Mutations in a nanobody modelled against a hydroxymethylpyrimidine kinase

The target is the bifunctional hydroxymethylpyrimidine kinase/phosphomethylpyrimidine kinase from Eubacteriales, or possibly one domain of it.

Target sequence: MVTPNLTEALILIGENLNNTNLNESNLVNIAKQVSNLGPSKVVITGIKIKDYIYNLSFDKNLDEAYFTSSPFNNISYSGTGDIFTSILTGMILNGHSLKNSVIKANNFISNVISYTSKFDTDRNDGVMFEMFLNELTN

Starting nanobody, numbered sequentially rather than by an antibody scheme: EVQLVESGGGLVQPGGSLRLSCVGSGRGSSYEYMGWYRQAPGQEPEFLARIYPGDLTFYADSVKGRFTISRDLAKSTVYLQMDYLKPEDTAVYYCNAEERGRVDEAWGQGTQVTVSS

This is the structural model for those sequences.
């Protein structure tokens, strides 16, 4: 499984962001091309479209693509990408589908960001995720 | 669970236009996507269009260029503008949606579109 951001995904397939129209068909095609490099599971992160950030997941074995989104006005915190990837990996290793895994990971990160933003914390200090760790055991 | 209500179906001449509407009971920002399918008698349901927050859209090849999906977040409403209608577009049109953070889709009851002279 690989979890590149959009820029990394485009570099992997030899494309340029300036030449890419960000619609569903083109984004799914990017994920398919990344998967053709080897990994059967691909999650493209950080796709900004207007006021939203998307994650696009593709499972080659199911031929299944799925988008999750969060509002762009969510505050960006250090380490959320690593936490997101760790949740995905843990859920996949426990036998969950890629689709269910990205839904749960997106909800977890969104809840942690919402809670953390209430405390006027320096965004570079990371998120207060420790209070939400029990959500992952469900 | 989200409730979806379609409207705007009817009888139209070939080459004509219709705009379908679908109102969701939830807040517009609570949907991961909203979309449209159709089913003609004796056929499998056909995907037509889907719209995500931020107006990311996807169309089936069969309707690309003729149909346009759009939404109004404030009204929790998705639209399907159908232009250059053909007799083959005759079907029951269904709205669907998925709430953010859920895995199951909600479906409307459908609206009939008939394209005939």
């Amino acid at each position: 499984m690989v979890t590149p951001n959009l820029t990394e995904a485009l570099i992997l397939i030899g494309e340029n962001l300036n030449n890419t129209n960000l619609n569903e068909s083109n984004l799914v095609n990017i994920a398919k091309q990344v998967s053709n490099l080897g990994p059967s599971k691909v999650v493209i992160t950080g796709i900004k479209i207007k006021d939203y950030i998307y994650n696009l997941s593709f499972d080659k074995n199911l031929d299944e693509a799925y988008f999750t989104s969060s509002p762009f006005n969510n505050i960006s915190y250090s380490g959320t990408g690593d936490i997101f990837t760790s949740i995905l990996t843990g859920m996949i290793l426990n036998g969950h589908s890629l689709k269910n895994s990205v839904i749960k990971a997106n909800n977890f990160i969104s809840n942690v960001i919402s809670y953390t933003s209430k405390f006027d914390t320096d965004r570079n200090d990371g998120v207060m995720f420790e209070m939400f760790l029990n959500e992952l055991t469900n | 669970e989200v409730q979806l209500v379609e409207s705007g179906g009817g009888l139209v001449q070939p080459g004509g236009s219709l705009r379908l509407s679908c109102v969701g009971s939830g807040r517009g920002s609570s949907y991961e996507y909203m979309g449209w399918y159709r089913q003609a008698p004796g056929q499998e349901p056909e995907f037509l269009a889907r719209i995500y927050p931020g107006d990311l859209t996807f169309y089936a090849d069969s309707v690309k260029g003729r149909f346009t999906i759009s939404r109004d977040l404030a009204k929790s409403t998705v639209y399907l503008q159908m232009d250059y209608l053909k007799p083959e577009d005759t079907a029951v049109y269904y709205c669907n949606a998925e709430e953010r953070g859920r895995v199951d889709e909600a479906w409307g009851q459908g609206t009939q579109v008939t394209v005939s002279s």

All structures and binding effects described here are computed predictions, not laboratory measurements.

The first mutant carries Leu56Tyr in the binder's CDR2 and is predicted to bind worse than the starting sequence. Neither can be placed reliably on the target, so contacts cannot explain why the larger, aromatic side chain fares worse.

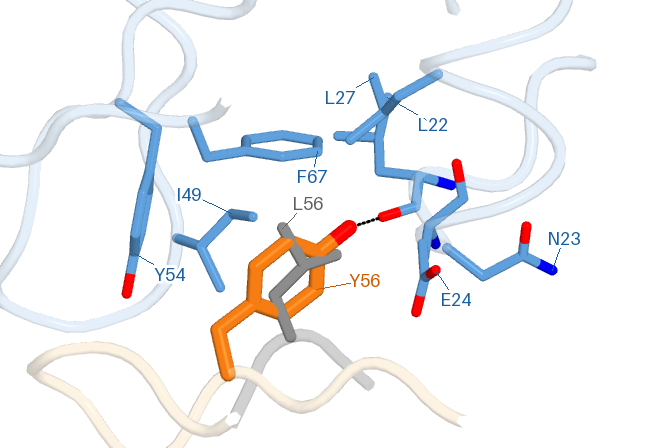
Leu56Tyr with target Glu24, Ile49, Tyr54 and Phe67, showing the old side chain in gray, the new one in orange and target residues in blue. Each close-up shows one of several predicted models, with close polar atoms joined by dashes; the text goes by what most predictions agree on, which may be fewer bonds.

With Leu56Met in CDR2 and Arg100Ile and Arg102Val in CDR3, the modelled interface deteriorates. Two positive charges give way to hydrophobic side chains, but the binding position remains uncertain and no single mutation can be blamed.

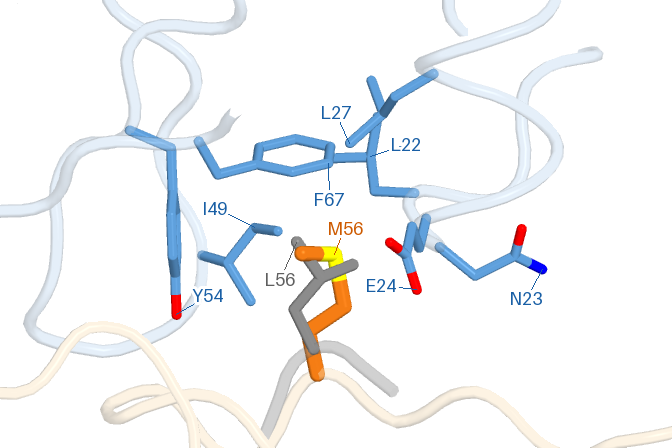
Leu56Met with target Glu24, Ile49, Tyr54 and Phe67.

The CDR3 mutant Glu98Gln is predicted to bind better and becomes the parent sequence. The nanobody now adopts a defined position, with Gln98 lying against target Tyr66 and hydrogen bonding to it. Glutamine keeps the shape of glutamate but is neutral and can donate hydrogen bonds, which may suit this aromatic neighbour.

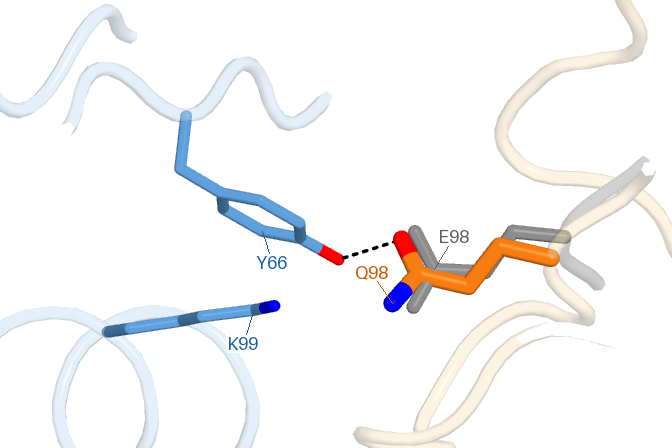
Glu98Gln with target Tyr66 and Lys99.

For Glu32Ile in CDR1, predicted binding is far worse. In the parent sequence, Glu32 rests on target Thr68 and hydrogen bonds to both the backbone and side chain of target Ser69. Isoleucine has no polar side-chain atoms to make these bonds, which probably explains why the mutant has no dependable placement.

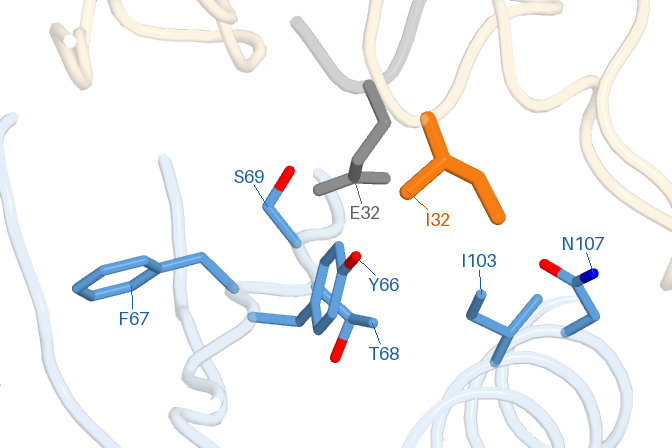
Glu32Ile with target Thr68 and Ser69.

Arg50Trp in CDR2 makes the modelled interface deteriorate sharply. Binder Arg50 forms a salt bridge with target Glu24 in the parent sequence, whereas the mutant cannot be positioned with confidence. Loss of the charge pair, the bulk of the rigid indole, or both could be responsible.

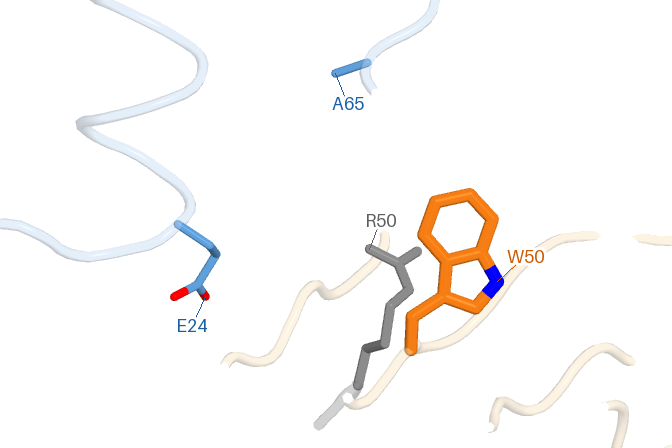
Arg50Trp with target Glu24 and Ala65.

A mutant combining Tyr52Met and Phe58Tyr in CDR2 with Arg100Tyr in CDR3 is predicted to bind far worse. In the parent sequence, binder Tyr52 hydrogen bonds to target Glu24 and packs against it and Phe67. Binder Phe58 also touches target Glu24, while binder Arg100 hydrogen bonds to target Ser69. The mutant has no settled binding mode, and the three effects cannot be separated.

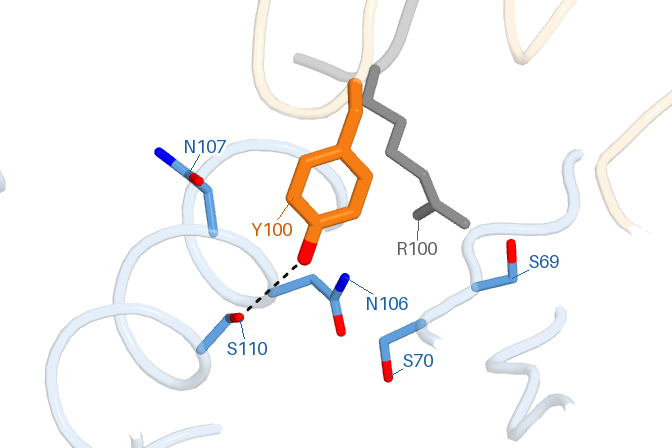
Arg100Tyr with target Ser69, Ser70 and Asn107.

Tyr33Leu in CDR1 leaves predicted binding about the same, and the parent sequence is retained. Binder Tyr33 only grazes target Tyr66, whereas leucine packs against it, and binder Glu105 gains a salt bridge with target Lys99. The tyrosine makes little contact at this stage, which may be why it is replaceable.

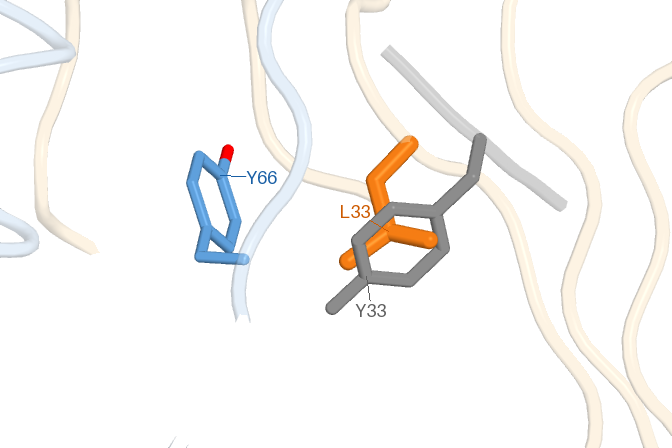
Tyr33Leu with target Tyr66.

The CDR2 mutant Tyr52Ala is predicted to bind worse. Trimming the side chain to a methyl group removes the hydroxyl that bonds to target Glu24 and the ring that lies against target Glu24 and Phe67. The placement becomes unreliable, suggesting that some of this contact helps seat the loop.

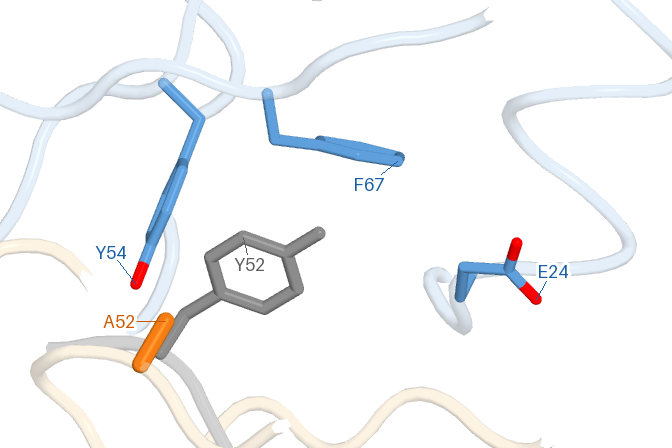
Tyr52Ala with target Glu24, Tyr54 and Phe67.

With Gly54Phe, also in CDR2, the modelled interface deteriorates. Binder Gly54 lightly touches target Lys50, Tyr52 and Tyr54, and the mutant yields no trustworthy arrangement. A phenyl ring may be too large for so close an approach.

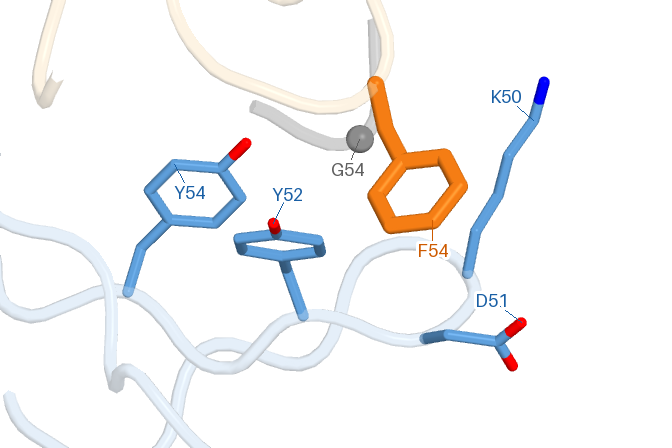
Gly54Phe with target Lys50, Tyr52 and Tyr54.

Predicted binding is essentially unchanged by Tyr52His, which is not carried forward. The histidine lacks the bond to target Glu24 but packs against target Tyr54 and Phe67. Binder Glu32 gains packing on target Ser69, and binder Asp55 forms a salt bridge with target Lys50. Set beside the alanine result, this suggests that a ring against target Phe67 matters more than the bond to Glu24.

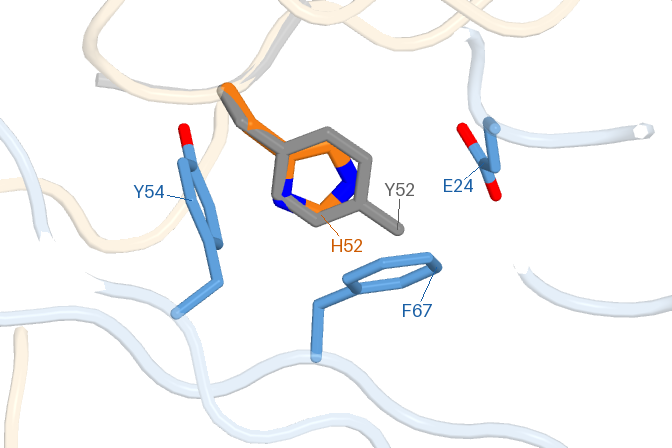
Tyr52His with target Glu24, Tyr54 and Phe67.

Gly101Gln in CDR3 improves the modelled interface and joins the parent sequence. The glycine only brushes target Ile103, and the glutamine only brushes target Asn107, so direct contact explains little. Elsewhere, binder Tyr33 gains a hydrogen bond to target Lys99, and binder Arg50 and Tyr52 pack against target Tyr66, while binder Gln98 loses its bond to that tyrosine. Replacing a flexible glycine may alter the loop and thus how the nanobody sits.

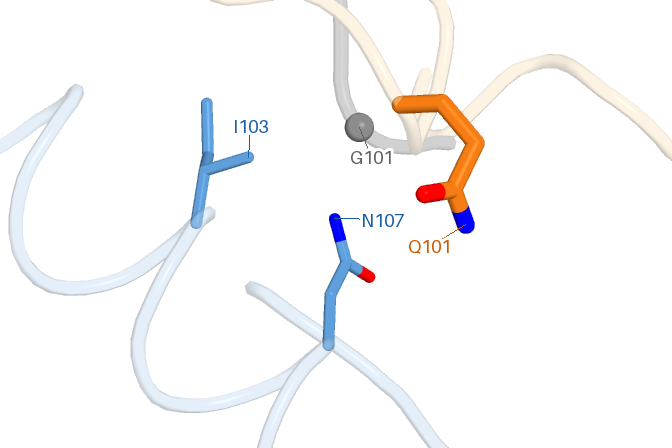
Gly101Gln with target Ile103 and Asn107.

Together, Tyr52Met and Leu56Asn in CDR2 and Arg100Tyr in CDR3 are predicted to bind far worse. In the parent sequence, binder Tyr52 now packs against target Tyr66 and Phe67 and bonds to the Phe67 backbone. Binder Leu56 covers target Glu24, Tyr54 and Phe67, a largely aromatic patch that probably suits asparagine less well. Binder Arg100 bonds to target Ser69 and, through its backbone, Asn107. The mutant is not reliably docked, and any of the three mutations could contribute.

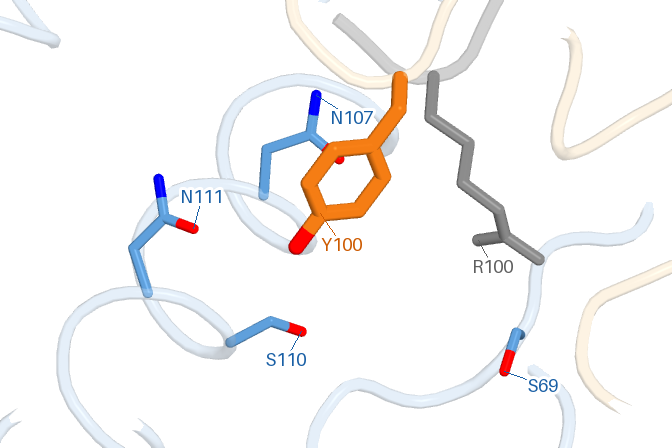
Arg100Tyr with target Ser69, Asn107 and Ser110.

The CDR3 mutant carrying Gln98Val, Gln101Asn and Glu105Asp is predicted to bind worse. Binder Gln98 hydrogen bonds to target Lys99 and packs against target Ile103 in the parent sequence, but the shorter, nonpolar valine scarcely reaches either. Binder Asn101 stays at the fringe of target Asn107. Binder Asp105 turns a marginal contact with target Lys99 into a salt bridge, and binder Val103 gains packing on target Ile103. The losses at position 98 may outweigh these gains, although that mutation is not tested alone.

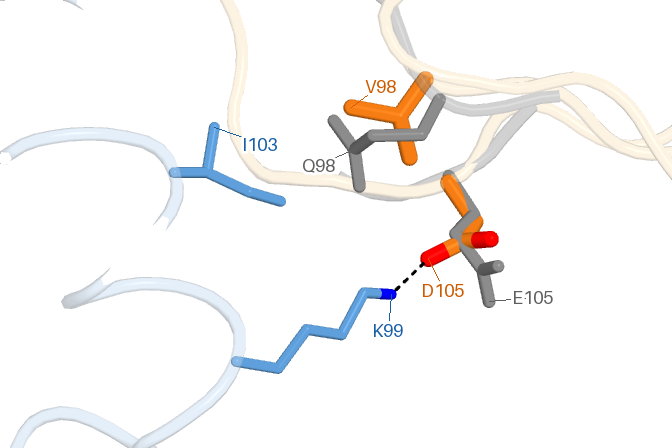
Gln98Val and Glu105Asp with target Lys99 and Ile103.

For Arg50Glu and Thr57Lys in CDR2 combined with Gln98Tyr in CDR3, the modelled interface deteriorates severely. Binder Arg50 now bonds to the backbone of target Ala65 and lies against target Tyr66, and glutamate reverses its charge and cannot donate that bond. Binder Thr57 has little contact with target Glu24, while tyrosine adds bulk where Gln98 meets target Lys99 and Ile103. Without a credible placement for the mutant, the cause stays unresolved.

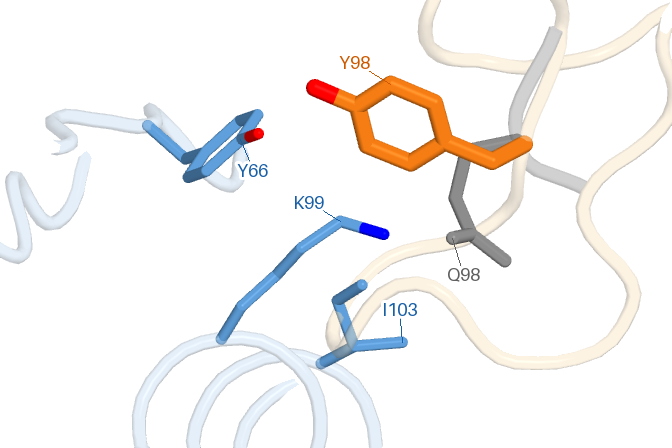
Gln98Tyr, laid onto the parent sequence's pose, with target Tyr66, Lys99 and Ile103.

The CDR2 mutant with Pro53Met, Gly54Ala and Phe58Pro is predicted to bind better and becomes the parent sequence. Binder Met53 keeps the proline's packing on target Tyr52. Where glycine made only glancing contact, binder Ala54 packs against target Ile49, Tyr52 and Tyr54, and the backbone hydrogen bond to target Tyr54 passes from position 53 to 54. Binder Pro58 rests on target Glu24, whereas Phe58 lay on target Val28.

Nearby, binder Asp55 gains a salt bridge with target Lys50, binder Leu56 exchanges target Tyr54 for Ile49, and binder Glu32 adds packing on target Ser69. Binder Tyr52 leaves target Tyr66, and binder Lys64 loses a bond to target Ser25. A methyl group plausibly fits where phenylalanine was too large, but the improvement belongs to the three mutations together.

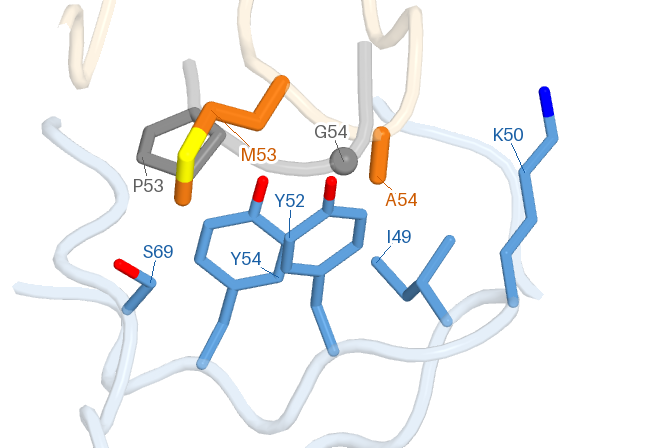
Gly54Ala and Pro53Met with target Ile49, Lys50, Tyr52 and Tyr54.

With Tyr33Lys in CDR1, Tyr52Trp in CDR2 and Arg100Lys in CDR3, predicted binding is far worse. Lysine at 33 replaces a tyrosine that packs against target Tyr66 and bonds to target Lys99, potentially bringing like charges together. Tryptophan enlarges the ring that meets target Phe67, and lysine at 100 lacks the guanidinium group of an arginine that bonds to target Ser69 and the Ser70 backbone. The mutant's position is uncertain, and no mutation is isolated.

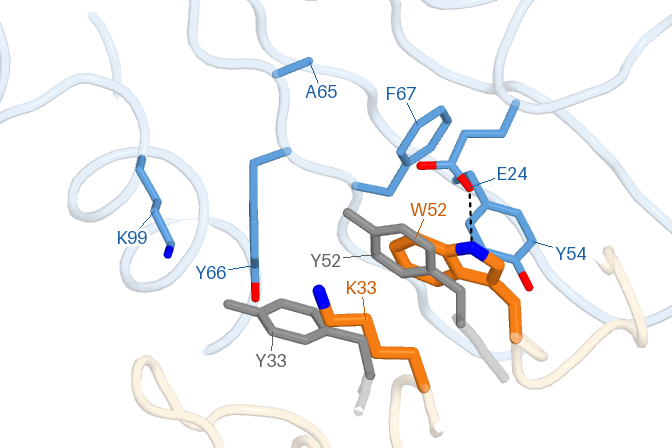
Tyr52Trp and Tyr33Lys with target Tyr66, Phe67 and Lys99.

Tyr33Phe in CDR1 makes the modelled interface much worse. The ring still packs against target Tyr66, but contact with target Lys99, including the hydrogen bond, disappears. The nanobody shifts, so that binder Glu32 loses its packing on target Thr68 and Ser69 and its bond to the Ser69 backbone. Framework residues engage instead, with binder Tyr37 bonding to target Glu64 and Lys99 and binder Phe47 touching target Glu64. The hydroxyl therefore appears to hold the current arrangement in place; leucine was tolerated earlier, before the bond to Lys99 had formed.

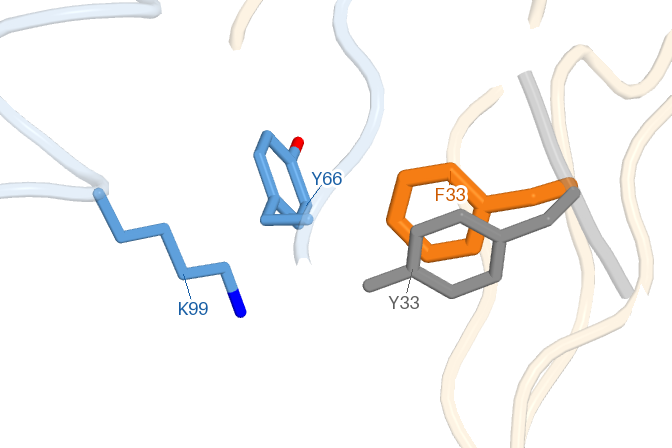
Tyr33Phe with target Tyr66 and Lys99.

The CDR2 mutant Tyr52Asn is predicted to bind far worse. Binder Tyr52 packs against target Phe67 and bonds to its backbone, whereas the mutant has no reliable bound position. Asparagine is polar but short and lacks a ring. Its result, with those for alanine and histidine, suggests that this site favors an aromatic side chain.

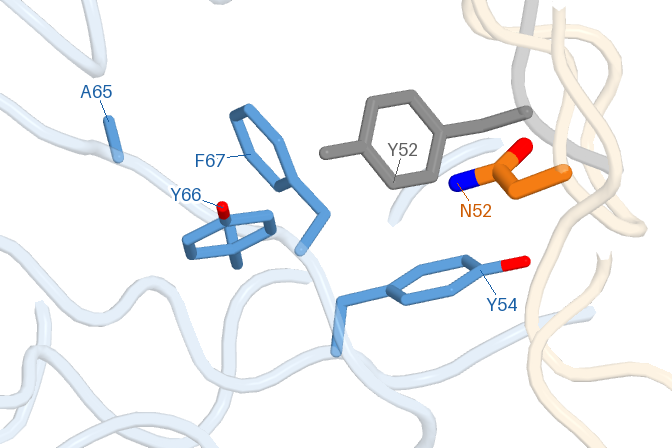
Tyr52Asn with target Tyr54, Tyr66 and Phe67.

The best design overall carries Pro53Met, Gly54Ala, Phe58Pro, Glu98Gln and Gly101Gln. It is predicted to bind far better than the starting nanobody, although confidence in its interface is only moderate.

Final sequence: EVQLVESGGGLVQPGGSLRLSCVGSGRGSSYEYMGWYRQAPGQEPEFLARIYMADLTPYADSVKGRFTISRDLAKSTVYLQMDYLKPEDTAVYYCNAQERQRVDEAWGQGTQVTVSS

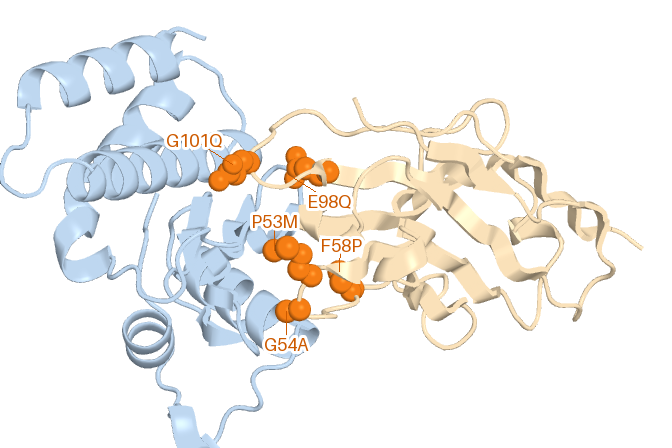
The final complex, with the target in pale blue, the binder in pale orange and side chains that differ from the start as orange spheres.

The predictions favor a binder that combines hydrogen bonds and aromatic packing along the target strand from Tyr66 to Ser69. Single mutations support glutamate at binder position 32 for target Ser69, tyrosine at 33 for target Tyr66 and Lys99, and a ring at 52 for target Phe67, either tyrosine or, in an earlier parent sequence, histidine. They also favor arginine over tryptophan at 50, which ends up against target Tyr66. Glutamine is preferred to the original residues at 98 and 101, although Gln98 makes no notable contact in the final model.

Other preferences rest mainly on modelled contacts and combined mutations. On one side, a small residue at binder position 54, with Met53, Leu56 and Pro58, covers target Glu24, Ile49, Tyr52, Tyr54 and Phe67. On the other, binder Arg100 bonds to target Ser69 and Ser70, while binder Gln101 and Val103 meet the target helix from Asn100 to Asn107. Acidic side chains at binder positions 55 and 105 pair with target Lys50 and Lys99. The predictions argue against bulky rings at binder positions 50, 54 and 56, a nonpolar residue at 32, a short side chain without a ring at 52, and removing the Tyr33 hydroxyl once it engages target Lys99.